Design review: a minibinder for a MYND-type domain-containing protein

A methionine on one of the target's helices is the landmark of this site, and side chains from the first two helices of the starting binder gather around it. The target is a MYND-type domain-containing protein from Orbiliaceae, possibly one domain of it, and the binder has 68 residues in three helices. Every structure, gain, loss and tie described here is computed rather than measured.

Target sequence: MNGLSTKLCANCMTASEDLKHCARCKSVNYCSRDCQKANWKHHKKVCGKVNTPPSVGSEEEFPFHHLEAGTWLHNRPEKEIFKLLIDIYRFRATDNMNLEGKTDPDDILGGATDSSVAFRRFLELAGGRVGLLPPWWTTEKVAECVDFGLDTTEWQSLRRARDKSDIIEHYGDACMPTKLRLLGEQVYGTGPGGQAGAMVLQVMKLSEARGGVHSIVGM

Starting binder: MSYTKEEKKEMADLMIELLREYAGKDPEKYKKLRKEAISSFEFYAGADDINDAAKKIMKEAIKILKKN

The two are predicted to dock like this:
């Protein structure tokens, strides 16, 4: 998927260098005005809402549209962003061990006393991804986020590993592991175990956009 | 609520169309992307961490992709 950084049309999924973004919110791309018009009934549900503070958990509105738009980590309190970044990192470290047998010597799973050194590298990667982190994120926030994760009283601790069931229970959201995995892919460029999540993201978007329509039709 | 037979086929056919569009006219790139998509759908469809509707769509997409 390394060559898949090129944006896709939100309607027909054509890969192109010449995509036009939604004029209202600029968070989605289209290959043509016809595709923009055809996709409007789905996109209008989230158009302009990318700046609304999203909830986290099962009650979250259109989380996978926010993941694609790059806004899932935006418009949240700073402390919440720190917590989510720690869990994106920690879950990916757990996936690397379980799926590939790989550990980082700077991570607790690799024998370190805490994961602060490996997590700092993760944050530097995340900071390099255009638009992923909130506009207020600065290099000073890296140290603050690491210090936050070294607080042993927080559930999001760099001294503890968490698995899928821990994540589901903590957030009350069976889809939270998928959200964290897709976000980790946005940071690293690859999904867990080398999986390419771009198609999974499209399926999840279609499912959440059509859930209300399917409820009406499927009755 | 469940997807109709026609809706599941439409969604799976969209996934194939997406892969072909993304691959352009490169058949080797299509084969690689198809293999990657199948692997990812199998990984995520086997997890307890997605909703049942998405899981069903991914399972149908896997069936269609393996035949094409």
């Amino acid at each position: 998927m390394n060559g898949l950084s090129t944006k896709l049309c939100a309607n027909c999924m054509t890969a192109s260098e010449d995509l036009k973004h939604c004029a209202r919110c600029k968070s989605v791309n289209y290959c043509s005005r016809d595709c923009q018009k055809a996709n409007w009934k789905h996109h209008k549900k989230v158009c302009g809402k990318v700046n609304t503070p999203p909830s986290v958990g099962s009650e979250e509105e259109f989380p996978f549209h926010h993941l694609e738009a790059g806004t899932w980590l935006h418009n949240r309190p700073e402390k919440e962003i720190f917590k989510l970044l720690i869990d994106i990192y920690r879950f990916r470290a757990t996936d690397n061990m379980n799926l590939e047998g790989k550990t980082d010597p700077d991570d607790i799973l690799g024998g370190a006393t805490d994961s602060s050194v490996a997590f700092r590298r993760f944050l530097e990667l995340a900071g390099g991804r255009v638009g992923l982190l909130p506009p207020w994120w600065t290099t000073e926030k890296v140290a603050e986020c690491v210090d936050f994760g070294l607080d042993t009283t927080e559930w999001q601790s760099l001294r503890r590993a968490r698995d899928k069931s821990d994540i589901i229970e903590h957030y009350g959201d069976a889809c939270m592991p998928t959200k964290l995995r897709l976000l980790g892919e946005q940071v690293y460029g690859t999904g867990p175990g080398g999986q390419a999540g771009a198609m999974v993201l499209q399926v999840m978007k279609l499912s959440e956009a059509r859930g209300g329509v399917h409820s009406i039709v499927g009755m | 609520m469940s997807y109709t037979k026609e809706e599941k086929k439409e969604m799976a056919d969209l996934m194939i169309e997406l892969l072909r569009e993304y691959a352009g006219k490169d058949p080797e790139k299509y084969k690689k992307l198809r293999k990657e998509a199948i692997s990812s759908f199998e990984f995520y469809a086997g997890a307890d961490d997605i909703n049942d509707a998405a899981k069903k769509i991914m399972k149908e997409a896997i069936k269609i992709l393996k035949k094409n």

That methionine is the target's M199. All substitutions are in the binder, and each mutant is built on the best design so far.

1. L19V+Y44Q changes L19 in helix 1, which rests on target M199, and Y44 in helix 2, which lies against target T178, R181 and V200. Versus the starting design, this mutant is probably a much weaker binder. It cannot be placed reliably on the target. Both substitutions remove nonpolar surface, and either could be responsible.

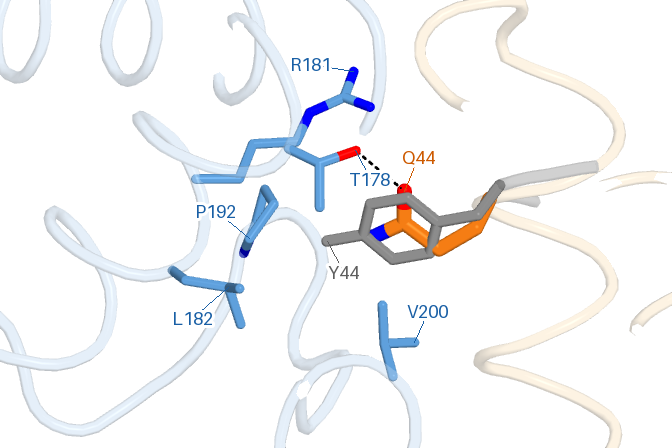
Y44Q beside target T178, R181 and V200, with the old side chain gray, the new one orange and target residues blue. Throughout, dashed lines are the polar contacts of just the one model drawn; the text follows the consensus of the predictions, so the two can differ.

2. Y44H alone alters the ring that meets target T178, R181 and V200. By the model's reckoning, the mutant is a weaker binder than the starting design. Its position on the target is uncertain. Histidine is smaller and more polar than tyrosine, so it presumably covers this patch less well.

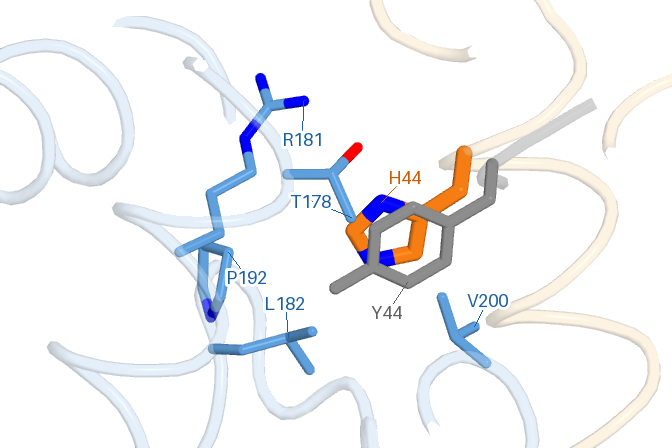
Y44H with target T178, R181 and V200.

3. L19Y+I57L replaces the leucine on target M199 and the helix 3 isoleucine against target V203 and S207. With the starting design as the baseline, the pair lowers predicted affinity. No dependable binding mode emerges. Tyrosine may crowd M199 or leucine may fit helix 3's contact poorly, but the effects cannot be separated.

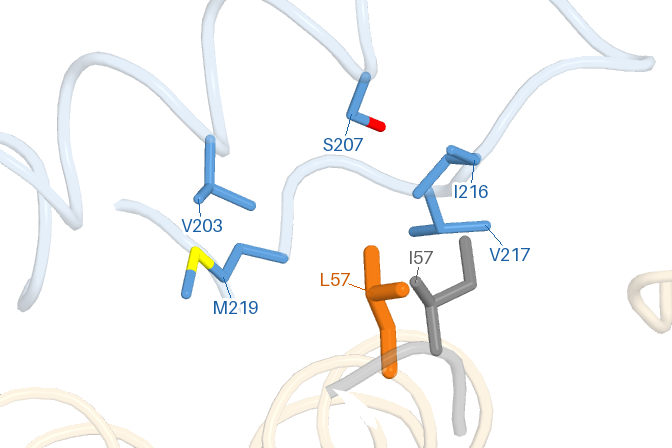
I57L with target V203 and S207.

4. Y22H+N51L changes Y22 in helix 1, which contacts target L8, and loop residue N51, which grazes target C175. Owing to these substitutions, the modelled complex weakens sharply. The binder has no trustworthy placement, so contacts cannot show which substitution does the damage.

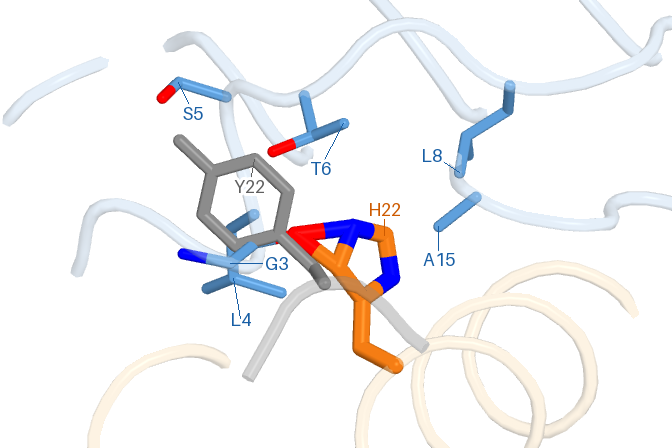
Y22H near target L4, L8 and A15.

5. L18A+F43V alters L18, on target M199, and F43 in helix 2, which nestles among target L99, R181, P192 and Q195. Assuming the binder acquires both, the complex is expected to be far less stable. Its geometry is left unresolved. Shrinking two hydrophobic side chains at once plausibly leaves gaps at the interface.

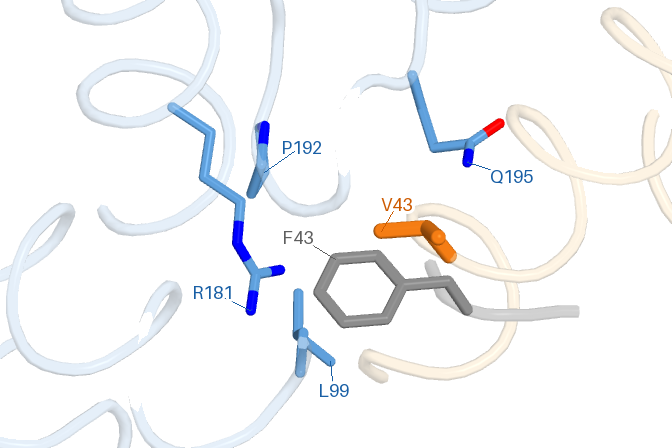
F43V with target L99, R181, P192 and Q195.

6. S40M+I50W replaces S40 in helix 2, which hydrogen-bonds to target Q195 and the backbone of A196, and loop residue I50, which brushes target A174 and T178. Versus the starting design, this mutant is probably much weaker at binding. Again there is no credible docked structure. Both new side chains are bulkier, and either may lack room.

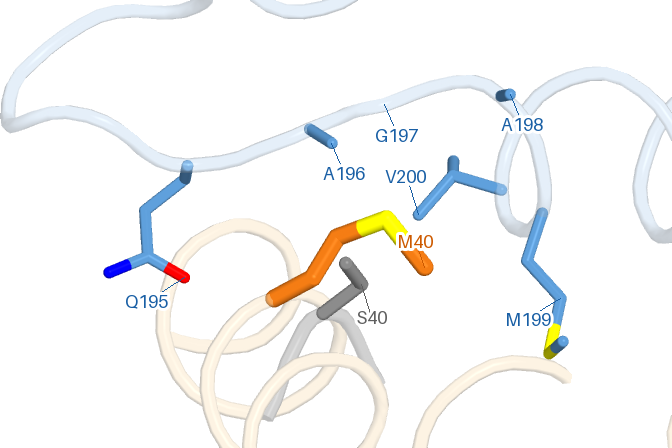
S40M beside target Q195, A196, G197 and V200.

7. S40I changes only the serine bonded to target Q195 and A196. By the model's reckoning, the mutant binds far more weakly than the starting design. It finds no well-defined position. The serine sits close to the target's backbone, where a larger, branched side chain likely keeps the surfaces apart. The starting design remains the best design so far.

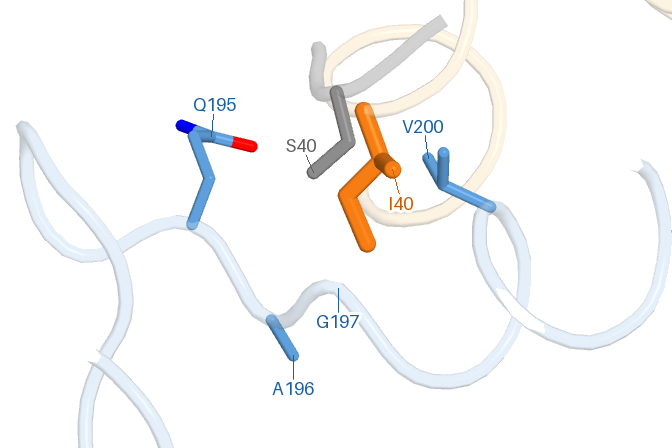
S40I beside target Q195, A196, G197 and V200.

8. D49S acts in the loop between helices 2 and 3, where the aspartate leans on target K164. With the starting design as the baseline, D49S greatly raises predicted affinity. S49 sits against target P177 and hydrogen-bonds to T178 through both its backbone and its side chain. A small hydroxyl-bearing residue seems to let the loop settle close and anchor there. D49S is carried forward.

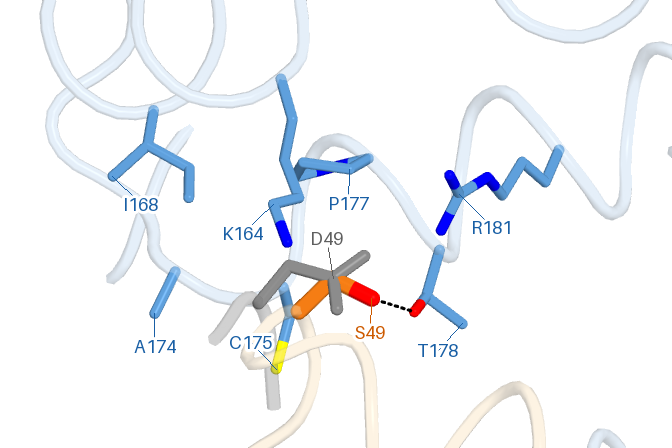
D49S with target K164, P177 and T178.

9. I50V trims the neighboring isoleucine, which now contacts target T178 and M204. With I50V, the modelled complex stays about as strong as before. V50 meets target C175 instead, and binder M58 loses its contact with target V200. The changes may roughly cancel, and I50 stays.

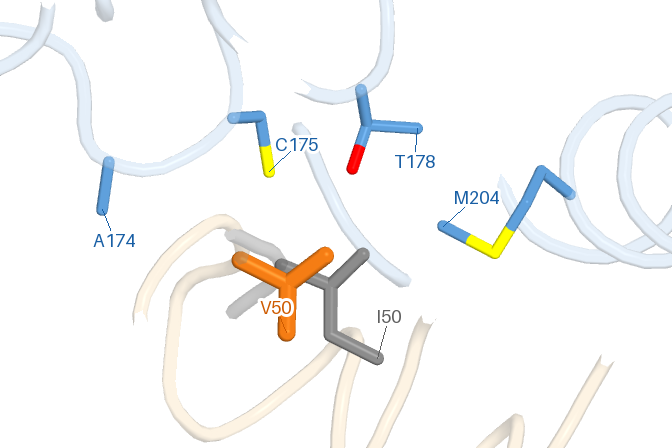
I50V with target C175, T178 and M204.

10. F41V replaces the helix 2 ring that spans target M199, V200 and V203. Assuming the binder acquires F41V, the complex is expected to be less stable. V41 reaches only M199, and binder M15 leaves target V203. Binder E7 gains a salt bridge to target R210 and binder Y44 reaches target L182, but these apparently cannot make up for the lost hydrophobic cover.

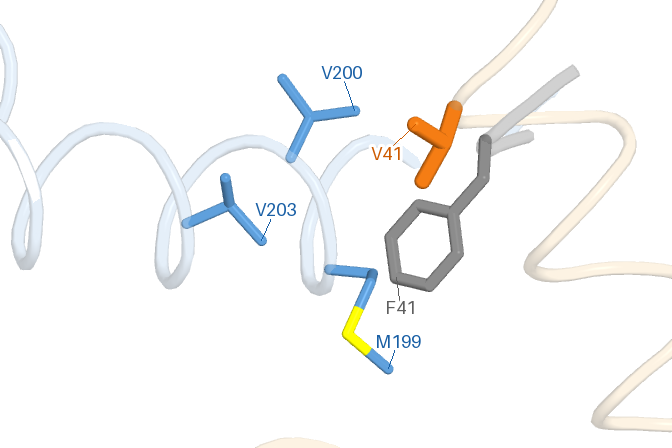
F41V with target M199, V200 and V203.

11. A47D+N51P changes two loop residues: A47, whose backbone hydrogen-bonds to target K164, and N51, which lightly touches target C175 and M204. Versus the best design so far, this mutant is probably a much stronger binder. D47 forms salt bridges with target K164 and R181, while P51 lies against target C175, M204 and V217. Binder D48 also pairs with K164, and binder M1 reaches target S215, though binder L14 leaves target L206. Matching charges and a stiffer loop are both plausible causes, with neither isolated. Both substitutions are kept.

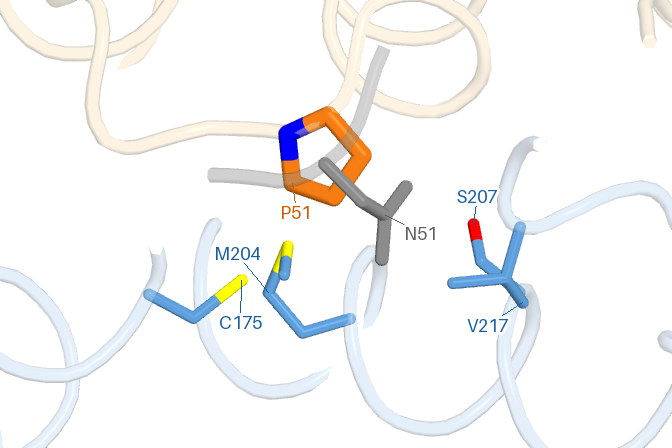
N51P with target C175, M204 and V217.

12. M1S replaces the binder's first residue, which rests on target S215. By the model's reckoning, the mutant is a weaker binder than the best design so far. S1 makes no lasting contact. Binder M11 shifts from target L206 to V203, and binder M15 and Y22 lose target Q202 and M199, respectively. The methionine may help seat helix 1, although the contacts do not explain how.

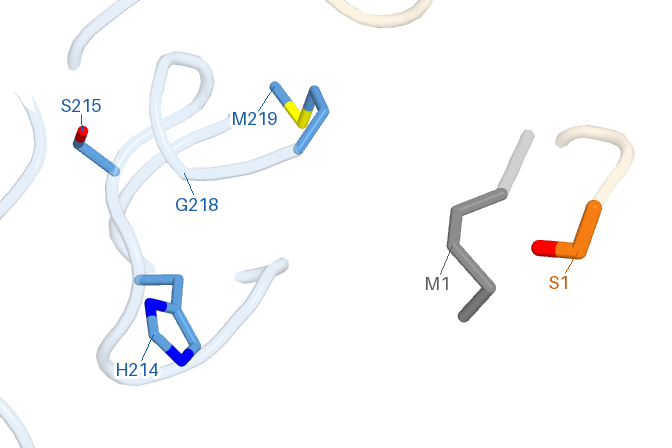
M1S near target H214, S215 and M219.

13. E21D shortens a helix 1 glutamate that skims target L8 and A15. With the best design so far as the baseline, E21D leaves predicted affinity about level. D21 still grazes A15, and binder M1 loses target S215, which casts doubt on the importance of that contact. Position 21 appears peripheral in this design, and E21 stays.

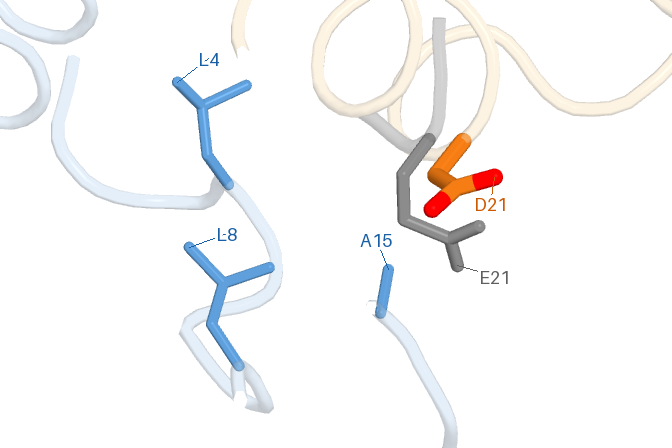
E21D with target L4, L8 and A15.

14. D47W+S49L replaces the aspartate paired with target K164 and R181 and the serine held against target P177 and T178. Owing to this pair, the modelled complex weakens greatly. W47 has no consistent partner, and L49 only brushes target K164 and A174. Contacts along helix 1 also rearrange. The likely cause is that bulky nonpolar groups cannot supply the loop's salt bridges and hydrogen bonds, though each substitution's share is unknown.

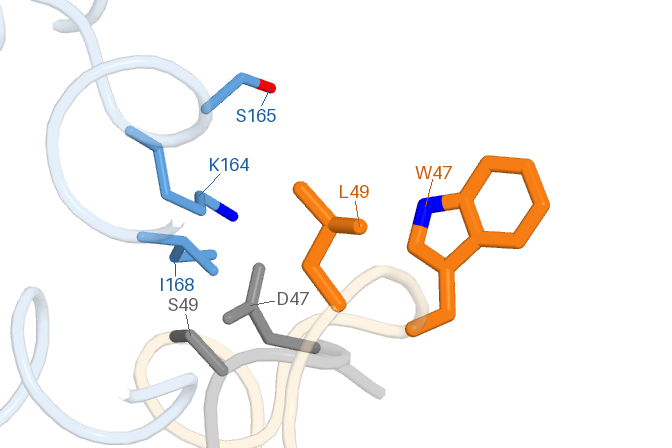
D47W+S49L near target K164, S165 and I168, with the old binder laid onto the new pose.

15. E17Q+S40G changes E17 in helix 1, which has no regular target partner, and S40, which hydrogen-bonds to target Q195 and A196. Assuming the binder acquires both, the complex is expected to be more stable. Q17 lies against target M13, while G40 lightly touches target Q195, A196 and V200. Binder E21 gains target T14, and binder A37 meets target M199. Neutral glutamine may suit M13 better, or glycine may allow a closer approach. Neither can be credited alone, but the serine's hydrogen bonds look dispensable, so size better explains the S40I result. Both substitutions are carried forward.

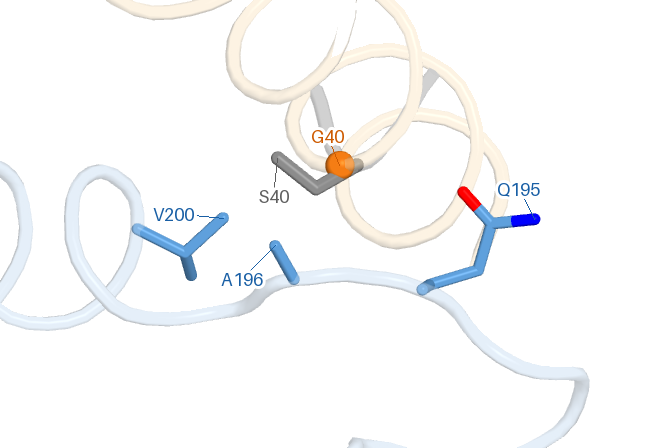
S40G with target Q195, A196 and V200.

16. M11D+M15F replaces two helix 1 methionines, M11 on target L206 and R210, and M15 on target M199, Q202 and V203. Versus the best design so far, this mutant is probably a far weaker binder. D11 keeps L206 and forms a salt bridge with R210, and F15 contacts M199, V203 and L206. However, binder E10 loses its own bridge to R210, binder Y3 loses its hydrogen bond to the backbone of target S207, and binder L14 leaves target C12. The new bridge seems merely to replace an old one, while a charge beside L206 or a rigid ring may unsettle the helix.

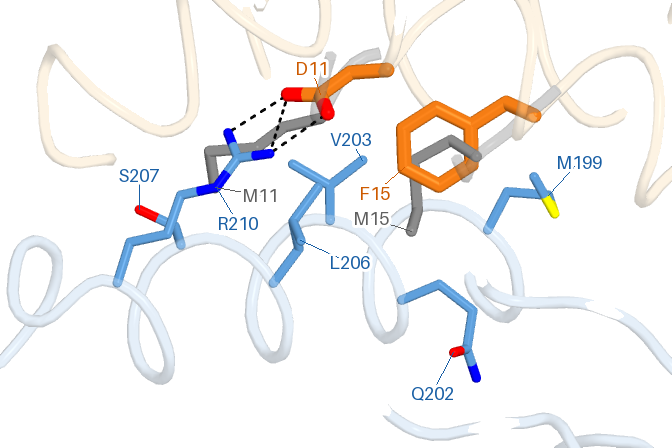
M11D+M15F with target M199, Q202, V203, L206 and R210.

17. Y44V returns to the tyrosine against target T178, R181 and V200. By the model's reckoning, the mutant binds much more weakly than the best design so far. V44 retains only V200. Binder G40 gains a backbone hydrogen bond to target Q195, but binder M11, E21 and Y22 each lose a contact. Together with Y44H, this suggests that the position needs a large ring, since neither hydrophobicity nor a smaller ring suffices.

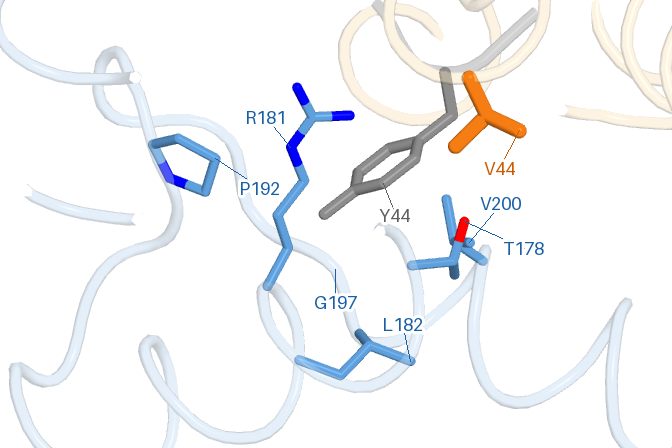
Y44V with target T178, R181 and V200.

The best design overall is mutant 15, which carries E17Q+S40G+A47D+D49S+N51P. It is predicted to bind far more strongly than the starting design, with a confidently modelled interface.

Final binder: MSYTKEEKKEMADLMIQLLREYAGKDPEKYKKLRKEAISGFEFYAGDDSIPDAAKKIMKEAIKILKKN

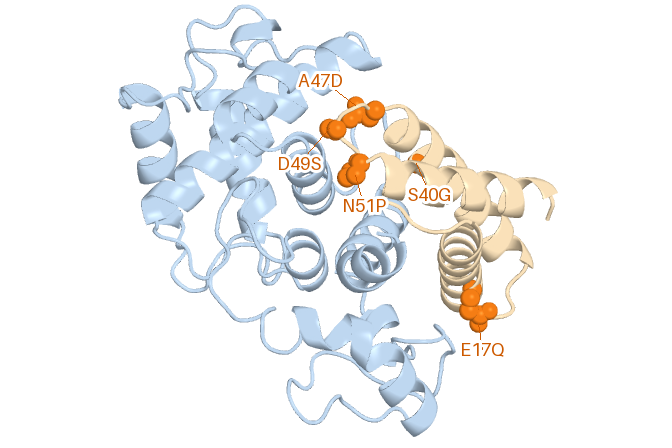
The final complex, with the target pale blue, the binder pale orange and side chains that differ from the start as orange spheres.

The predictions favor a binder that covers target M199, V200 and V203 with hydrophobic side chains. Binder F41 spans this patch and Y44 extends the cover to target T178 and R181, and both do best as large aromatics. Binder M11, M15, L18, L19 and F43 also look worth keeping, although each was changed only as part of a pair. Position 40, against target Q195 and A196, should stay as small as glycine or serine.

In the binder's loop, the predictions favor serine at 49 to hydrogen-bond with target T178, and aspartate at 47, facing target K164 and R181, together with proline at 51 against target C175 and M204. At the edges they favor methionine at 1 and, alongside G40, glutamine at 17, while valine at 50 and aspartate at 21 are tolerated. The changes to avoid are smaller residues at 41 or 44, bulk at 40, and large nonpolar groups in place of the loop's polar anchors.